Stepwise mutation of a nanobody against the protease Prp

The target is the ribosomal processing cysteine protease Prp from Eubacterium, possibly a single domain of it: MTNITFYKTNNSFVGFRVLGHSGYAEEGSDIVCAGISVLTINFINSVDSFTNDKFILNENPDKALIEFKFKSKSSEQSQLLFKSLALGLNDLYEENRDFISLDYKEV

The starting nanobody, numbered sequentially along its chain, is: QVQLQESGGGLVQAGGSLRLSCAASGSISSFFFLGWYRQAPGKQRELVAVILGRFIYPADSVKGRFTISRDNAKNTVYLQMDSLRPEDTAVYYCNARVGLFSRDGYWGQGTQVTVSS

This is the structural model for those sequences.
Amino acid sequence: MTNITFYKTNNSFVGFRVLGHSGYAEEGSDIVCAGISVLTINFINSVDSFTNDKFILNENPDKALIEFKFKSKSSEQSQLLFKSLALGLNDLYEENRDFISLDYKEV
Amino acid sequence: QVQLQESGGGLVQAGGSLRLSCAASGSISSFFFLGWYRQAPGKQRELVAVILGRFIYPADSVKGRFTISRDNAKNTVYLQMDSLRPEDTAVYYCNARVGLFSRDGYWGQGTQVTVSS
């Protein structure tokens, strides 16, 4: 089970967390994990390439964890990129409910 | 199967520099996650710097002092460590992964870095 949490404040995205299983991969989840990885990497690279927004990345392979948080209020460009990430991850979640848990958390 | 071997650690005085190398026994071009991590005695292993596809991220504690790079032709990942401090003392580990999850990932055995005051 991969747990995806989007962090929001006053209807704006401020970050996300992806937490997967470490040490034991479920059979049939490889393509799902690849999809999550590509969408997540592309989002981070896009924020870095197309915006001046600053962020903190917490990454721990022992826990299969990646967490992204903006340091301050993000640009409209970053919000669009976040909406795109959420669209893609929601689509994966809808087709793969056995492998993905997805929620939104007000912070 | 890929094996990773770190080298370049040692004893250095504060303010000094070291360059760590992580040599892979096979191609690293397909790994989207290449990183350096460190573990001090009694502490959890922590991120030092990572390459995520095209994006290079040094952790805040080392930003401006440490630089991660890769050479796909030599199948090697580097960590250039400048302005070293005693709190940088740790075992440094290299990690390579295809994606976010460690299932297809590999760890080196580590190299000791000791920074004396």
């Amino acid at each position: 089970m991969t747990n995806i949490t989007f962090y929001k404040t006053n209807n704006s995205f401020v970050g996300f967390r992806v937490l997967g299983h470490s040490g034991y991969a479920e059979e049939g989840s490889d393509i799902v994990c690849a999809g999550i990885s590509v969408l997540t990497i592309n989002f981070i690279n896009s924020v870095d390439s197309f915006t001046n927004d600053k962020f903190i990345l917490n990454e721990n392979p022992d826990k299969a964890l990646i967490e992204f948080k903006f340091k301050s209020k993000s640009s409209e460009q970053s919000q669009l990129l976040f909406k795109s990430l959420a669209l893609g991850l929601n689509d994966l979640y809808e087709e793969n409910r056995d492998f993905i848990s997805l929620d939104y958390k007000e912070v | 199967q890929v094996q990773l071997q770190e080298s370049g650690g040692g004893l250095v005085q504060a303010g000094g520099s070291l360059r760590l190398s992580c040599a892979a026994s096979g191609s690293i071009s397909s790994f989207f996650f290449l990183g350096w991590y460190r573990q001090a005695p009694g502490k959890q292993r922590e991120l030092v710097a990572v390459i995520l596809g095209r994006f290079i991220y040094p952790a805040d504690s080392v930003k401006g002092r440490f630089t991660i790079s890769r050479d796909n032709a030599k199948n090697t990942v580097y960590l250039q460590m400048d302005s070293l401090r005693p709190e940088d003392t740790a075992v440094y580990y290299c990690n390579a992964r295809v994606g976010l999850f460690s299932r297809d990932g590999y760890w080196g055995q580590g190299t000791q870095v000791t920074v004396s005051s």

All structures and outcomes here are computed predictions, not laboratory measurements.

Step 1. Gly99Pro and Phe101Trp alter the binder's CDR3, where Gly99 grazes target Ser37 and Phe101 rests against target Thr2, Val18, Gly20 and Cys33. The variant ranks lower than the starting design, which remains the incumbent, the best design so far. It cannot be placed reliably on the target. Proline may restrict the loop, or tryptophan may be too bulky for the site.

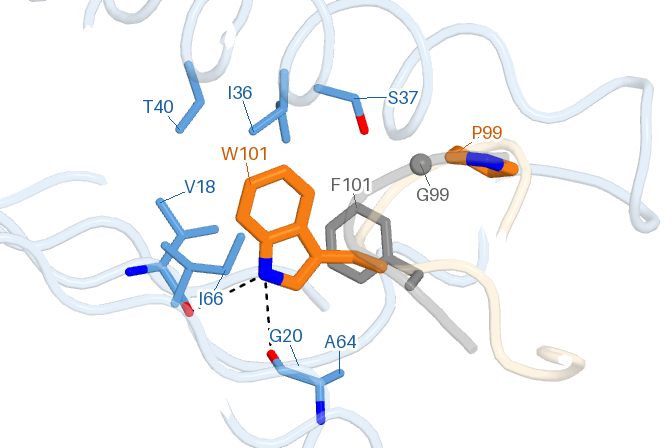
Gly99Pro and Phe101Trp near target Val18, Gly20 and Ser37, with old side chains in gray, new ones in orange and target residues in blue. In every panel, a dashed line is a polar contact in that particular model; the text follows the consensus of the predictions, so the two can differ.

Step 2. Tyr57Val changes a CDR2 residue that lies along target Ile56 and Leu57 and hydrogen-bonds to the latter's backbone. Arg97Lys changes the CDR3 residue that forms a salt bridge with target Glu59. The pair underperforms badly in silico, with no dependable pose. Valine lacks tyrosine's reach and hydroxyl, while lysine keeps the charge but not arginine's hydrogen-bonding geometry. Either loss could matter.

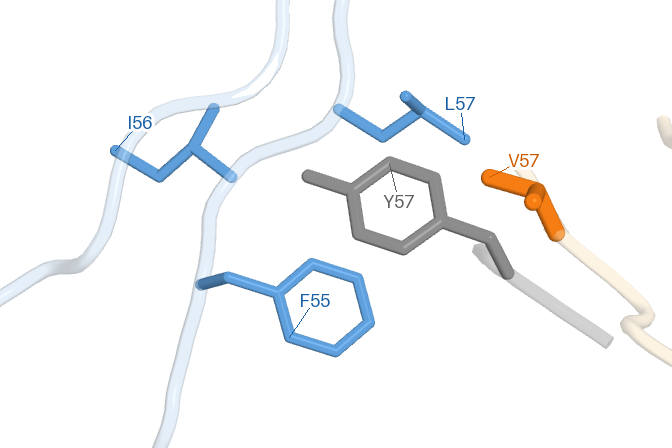
Tyr57Val beside target Phe55, Ile56 and Leu57.

Step 3. Arg54Tyr, in CDR2, replaces a residue whose backbone hydrogen-bonds to target Asn45, and Phe101Gly removes the ring from the patch around target Val18 and Cys33. This design ranks far lower, and its placement is uncertain. Glycine would leave that patch uncovered and loosen the loop, though the change at 54 may also contribute.

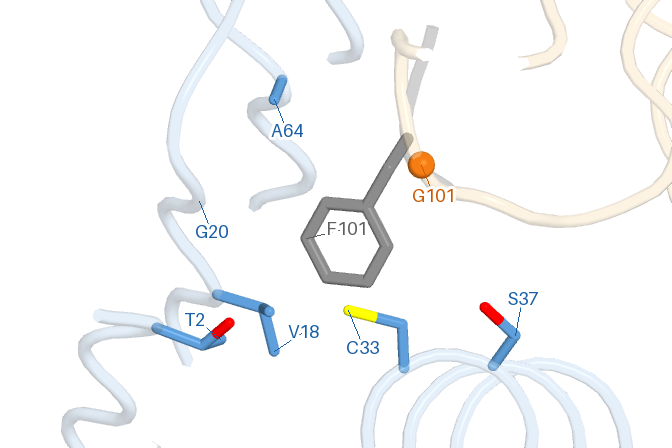
Phe101Gly near target Thr2, Val18, Gly20 and Cys33, with the variant laid onto the earlier design's pose.

Step 4. Tyr57Val is now paired with Phe101Thr, replacing the rings that meet target Leu57 and Val18, respectively. The result ranks lower and has no trustworthy pose. Two short, branched side chains probably cover less of the target than the aromatics do.

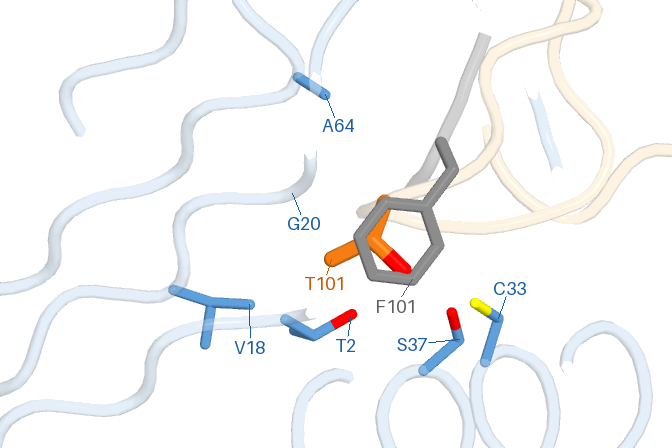
Phe101Thr near target Thr2, Val18, Gly20 and Cys33.

Step 5. Phe33Arg affects the CDR1 ring touching target Ile41, and Arg97Leu removes the charge facing target Glu59. The variant underperforms in silico, and the complex is poorly defined. Both mutations look chemically mismatched, putting a charge beside a hydrophobic residue and a hydrocarbon beside an acid.

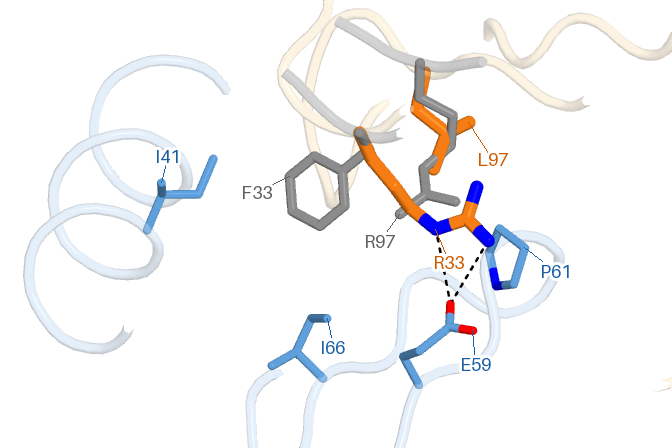
Phe33Arg and Arg97Leu with target Ile41, Glu59, Pro61 and Ile66.

Step 6. Tyr57Asp and Arg97Glu introduce acids in place of the ring on target Leu57 and the salt bridge to target Glu59. The ranking falls far below the incumbent's, and no reliable pose emerges. Repulsion between Glu97 and target Glu59 is a plausible cause, although the loss of Tyr57 cannot be separated from it.

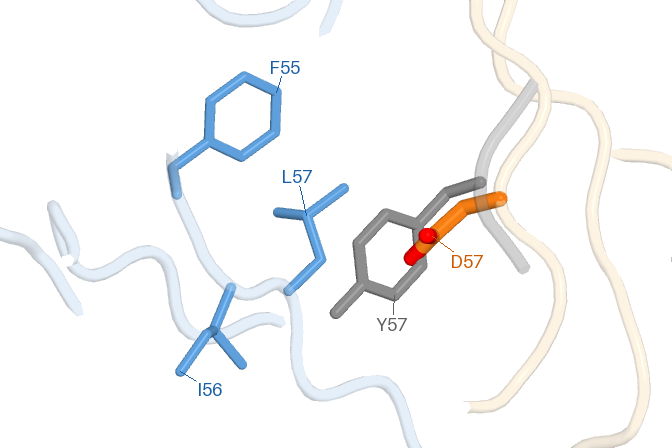
Tyr57Asp beside target Phe55, Ile56 and Leu57.

Step 7. Phe55Tyr adds a hydroxyl to the CDR2 ring that contacts target Ile44, Asp48 and Phe55, at a position whose backbone bonds to target Asn45. Tyr57Leu replaces the nearby ring on target Ile56 and Leu57. Together they rank much lower, again without a settled pose. Leucine cannot make the tyrosine hydroxyl's hydrogen bonds, but no contacts are available to confirm a cause.

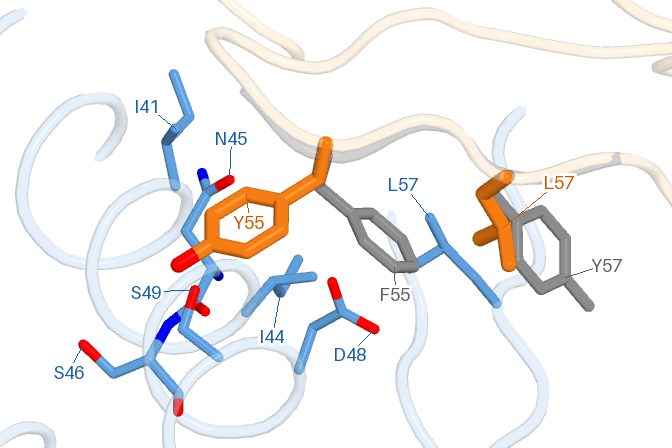
Phe55Tyr and Tyr57Leu near target Ile44, Asn45, Asp48 and Leu57, with the variant laid onto the earlier design's pose.

Step 8. Leu100Tyr and Phe101Asp change adjacent CDR3 residues. Leu100 touches target Ile36, Ser37, Thr40 and Ile66, and Phe101 covers target Thr2, Val18, Gly20 and Cys33. This variant outperforms the starting design in silico and becomes the incumbent. Tyr100 takes over much of the old Phe101 site, meeting target Val18 and Cys33 and hydrogen-bonding to Thr2 and the Gly20 backbone, while keeping the backbone bond to Ser37. Asp101 hydrogen-bonds to target His21, and binder Ser102 gains a backbone bond with target Pro61. The mutations probably cooperate: with a ring supplied from 100, position 101 is free to be polar.

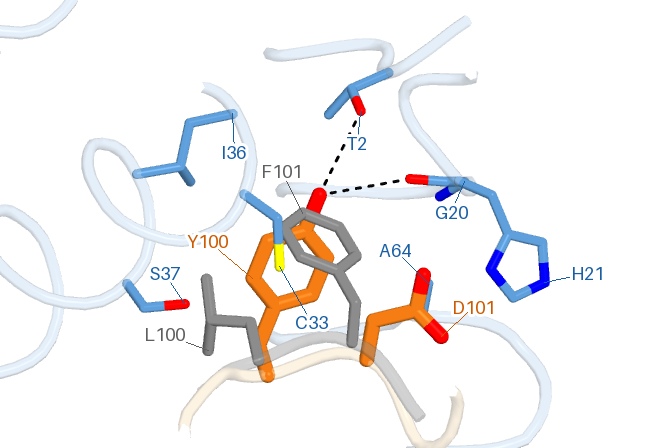
Leu100Tyr and Phe101Asp among target Thr2, Gly20, His21, Cys33 and Ser37.

Step 9. Leu52Asp alters a CDR2 residue that touches target Leu57 and bonds through its backbone to target Asn45. Asp101Asn neutralizes the partner of target His21. The design ranks far lower, and its position on the target becomes uncertain. A charge at 52 may be costly in hydrophobic surroundings, and an amide may suit the histidine less well than a carboxylate.

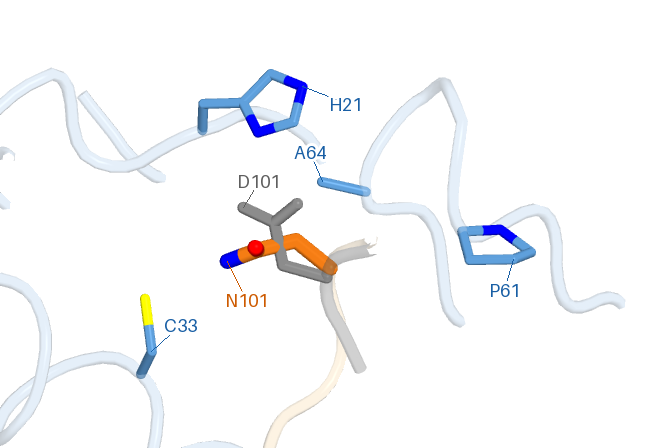
Asp101Asn near target His21, Cys33, Pro61 and Ala64.

Step 10. Phe55Tyr, at the contact with target Ile44, Asp48 and Phe55, accompanies Tyr100Leu, which removes the ring bonded to target Thr2 and Gly20. The combination underperforms in silico. Tyr55 keeps the phenylalanine's contacts. Leu100 still reaches target Val18 and Ser37 but loses Cys33 and the bonds to Thr2 and Gly20, making it the likelier cause, despite a new hydrogen bond from binder Arg103 to target His21.

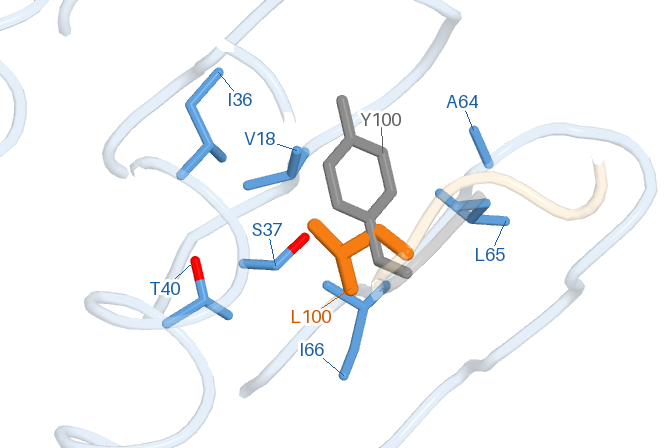
Tyr100Leu near target Val18, Ile36, Ser37 and Ile66.

Step 11. Asn95Asp changes a residue at the base of CDR3 that only brushes target Pro61, while Tyr100Leu again takes the ring away from target Val18 and Cys33. This pair also ranks lower. Asp95 makes no lasting contact, and Leu100 sits against target Ser37, Thr40 and Ile66. Two declines with different partners suggest that the loop needs Tyr100 now that Phe101 is gone.

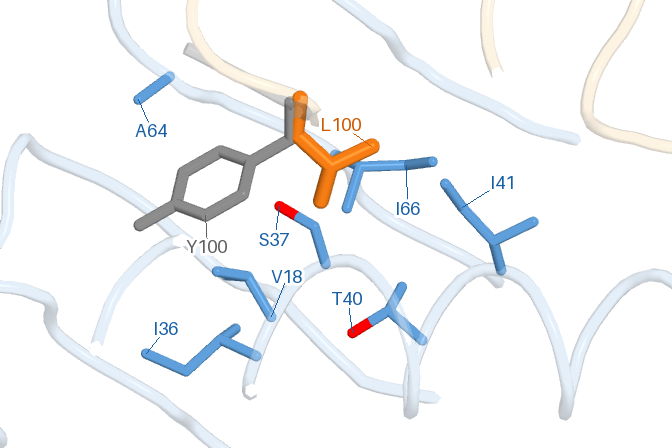
Tyr100Leu near target Ile36, Ser37, Thr40 and Ile66.

Step 12. Asp101Gln replaces the acid bonded to target His21. Arg103Lys replaces a CDR3 residue that lies against target His21 and Glu27 and bonds to the Ala25 backbone. The variant ranks below the incumbent. Lys103 forms a salt bridge with target Asp30, but neither new residue holds His21, and Tyr100 loses its bond to target Gly20. Those losses apparently outweigh the salt bridge and small gains elsewhere.

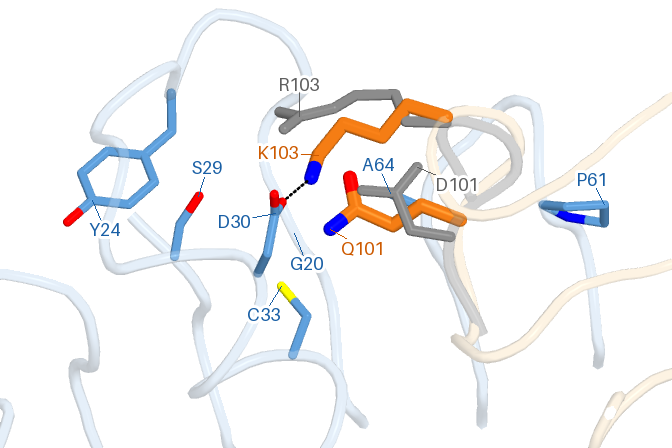
Asp101Gln and Arg103Lys with target Gly20, Tyr24, Asp30 and Ala64.

Step 13. Phe55Leu and Tyr57Thr remove the CDR2 rings that meet target Ile44, Asp48 and Phe55, and target Leu57, respectively. The ranking is essentially unchanged, so the incumbent stays. Leu55 retains target Asp48 and Phe55, Thr57 hardly reaches Leu57, and Tyr100 loses its bonds to target Thr2 and Gly20. Binder Leu52 picks up target Ile41 and Ile44, which may compensate, but the contacts do not fully explain the tie.

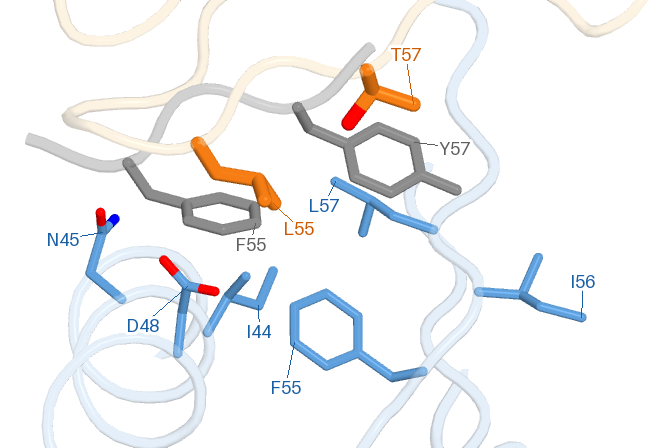
Phe55Leu and Tyr57Thr beside target Ile44, Asp48, Phe55 and Leu57.

Step 14. Tyr57Asp replaces the ring bonded to the target Leu57 backbone, and Arg103Val shortens the side chain lying on target His21 and Glu27. The variant ranks about level with the incumbent and is not carried forward. Both new residues make only glancing contact, while binder Phe55 extends to target Leu57. Neither Tyr57 nor Arg103 seems essential in this pose, perhaps because Tyr100 and Asp101 now anchor it.

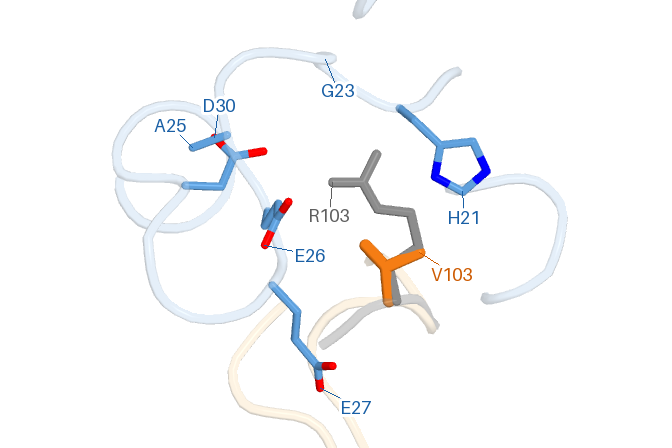
Arg103Val near target His21, Ala25 and Glu27.

Step 15. Ser102Asn changes the CDR3 residue that touches and hydrogen-bonds to target Pro61, and Arg103His changes its neighbor on target His21 and Glu27. The design ranks higher and is the new incumbent. Asn102 keeps the backbone bond with Pro61. His103 keeps the His21 and Glu27 contacts and bonds to the backbone of Glu27 instead of Ala25. Framework Trp107 also gains contact and a hydrogen bond with target Asp62. A better-seated loop may explain the gain, though neither mutation can be credited alone.

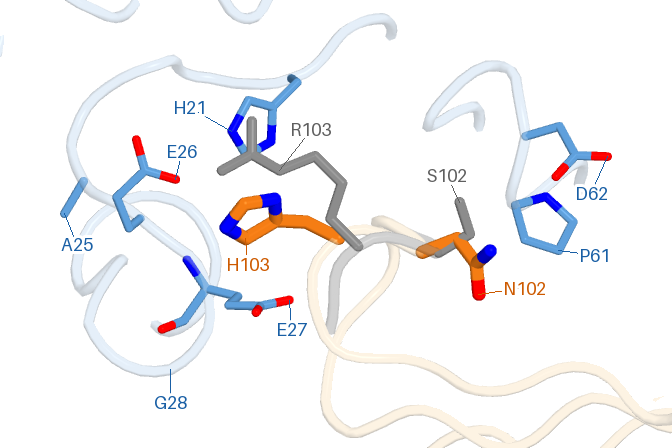
Ser102Asn and Arg103His with target His21, Glu27, Pro61 and Asp62.

Step 16. Tyr57Thr takes the ring off target Leu57, and Asn102Tyr puts one at the position touching target Pro61. In silico, this variant underperforms. Tyr102 keeps the backbone bond and spreads over target His21, Pro61 and Asp62, but Thr57 has no stable contact and Trp107 loses Asp62. Since Thr57 was tolerated in step 13, Tyr102 may be displacing Trp107, though that is not isolated here.

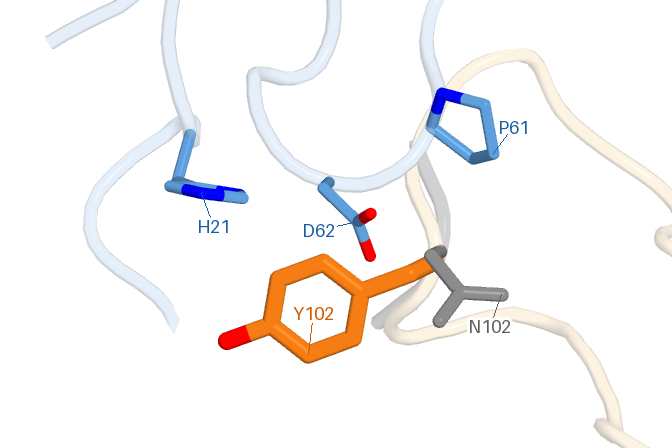
Asn102Tyr beside target His21, Pro61 and Asp62.

Step 17. Phe55His puts a smaller, polar ring at the contact with target Ile44, Asp48 and Phe55, and Asn102Phe puts a hydrophobic one at target Pro61. The pair outperforms the incumbent in silico and replaces it. The pose shifts: His55 rests on target Asn45, and Phe102 on target Glu59 and Pro61. Tyr57 gives up its backbone bond to target Leu57 but takes over the old Phe55 site and hydrogen-bonds to Asn45. Framework Gln44 bonds to target Asn60, and Arg45 gains contact with Pro61 and a backbone bond to Asp62. The benefit probably comes from this rearrangement as a whole.

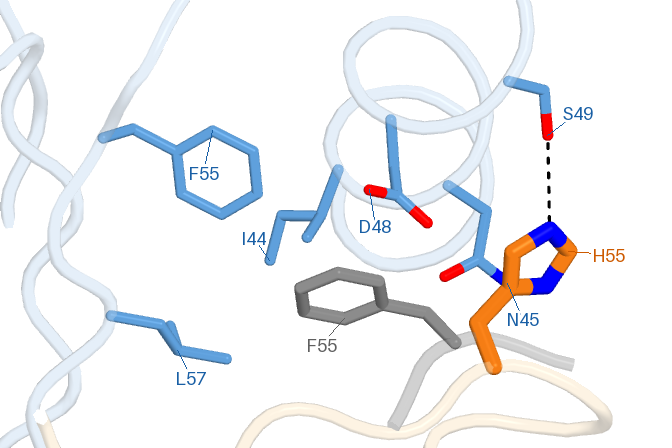
Phe55His near target Ile44, Asn45, Asp48 and Phe55.

Step 18. Tyr57Lys replaces the ring now spanning target Ile44, Asp48, Phe55 and Leu57, and Phe102Met replaces the one on target Glu59 and Pro61. The variant ranks far lower. Lys57 keeps only target Phe55 and Leu57, and Met102 holds Pro61 but not Glu59. The pose moves, undoing the recent gains of Gln44 and Arg45. Flexible chains seem unable to hold the arrangement that the rings support.

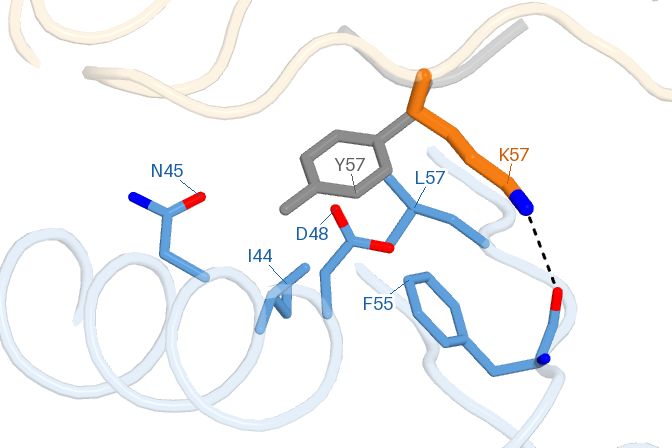
Tyr57Lys near target Ile44, Asn45, Asp48, Phe55 and Leu57.

Step 19. Phe33Leu changes the CDR1 contact with target Ile41, and Tyr57Asn shortens the residue that covers target Ile44 and Phe55 and bonds to Asn45. This design underperforms by a wide margin in silico. Leu33 still touches Ile41, but Asn57 reaches only target Leu57, and the shifted pose again loses the recent Gln44 and Arg45 contacts. Together with step 18, this suggests that Tyr57, once dispensable, is central to the incumbent's pose.

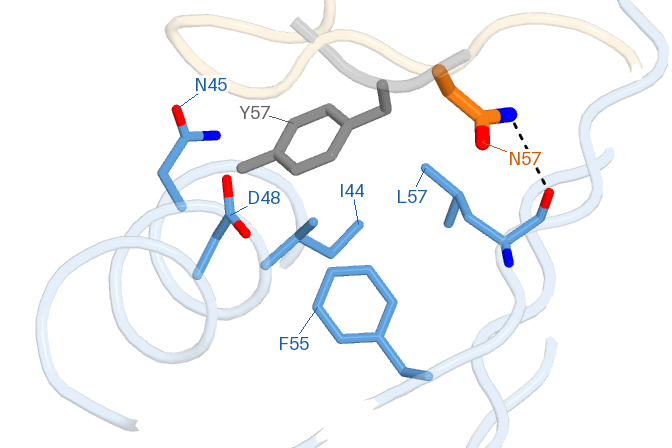
Tyr57Asn near target Ile44, Asn45, Asp48, Phe55 and Leu57.

The best design is the one from step 17, which carries Phe55His, Leu100Tyr, Phe101Asp, Ser102Phe and Arg103His. It ranks far higher than the start and has a confidently predicted interface. Its sequence is: QVQLQESGGGLVQAGGSLRLSCAASGSISSFFFLGWYRQAPGKQRELVAVILGRHIYPADSVKGRFTISRDNAKNTVYLQMDSLRPEDTAVYYCNARVGYDFHDGYWGQGTQVTVSS

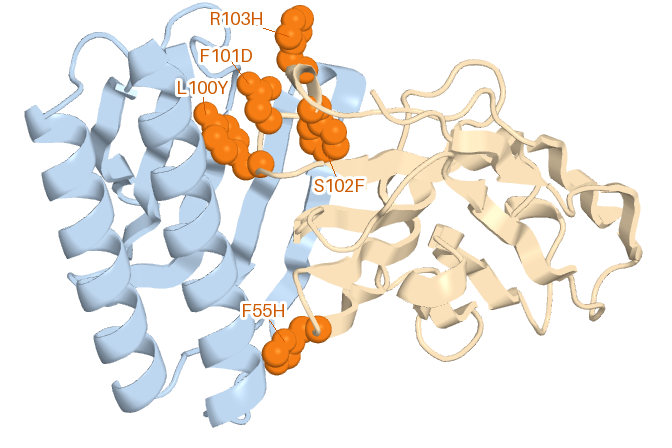
The final complex, with the target in pale blue, the binder in pale orange and the side chains that differ from the start as orange spheres.

For this target, the predictions favor a CDR3 that places an aromatic ring against target Val18 and Cys33, preferably Tyr100, which also hydrogen-bonds to target Thr2. Beside it they favor polar partners for the target's loop, with Asp101 bonding to His21 and Ser22, and His103 to Tyr24. Around target Glu59, Pro61 and Asp62, the preferred design combines Phe102 and the framework rings Tyr37 and Trp107 with salt bridges from Arg97 and Arg45. Binder Asp60 adds another to target Lys71.

Along the target helix bearing Ile41 and Ile44, the predictions favor hydrophobic cover from Phe32, Phe33 and Leu52, plus a ring reaching target Ile44 and Phe55, supplied by Tyr57 when position 55 is histidine. They disfavor variants that put charges at 33 or 52, replace Arg97, exchange Asp101 for an amide, leave neither 100 nor 101 aromatic, or remove Tyr57 from the final pose. Because every mutation was tested with a partner, these preferences are inferences, and they apply best to the pose in which each was seen.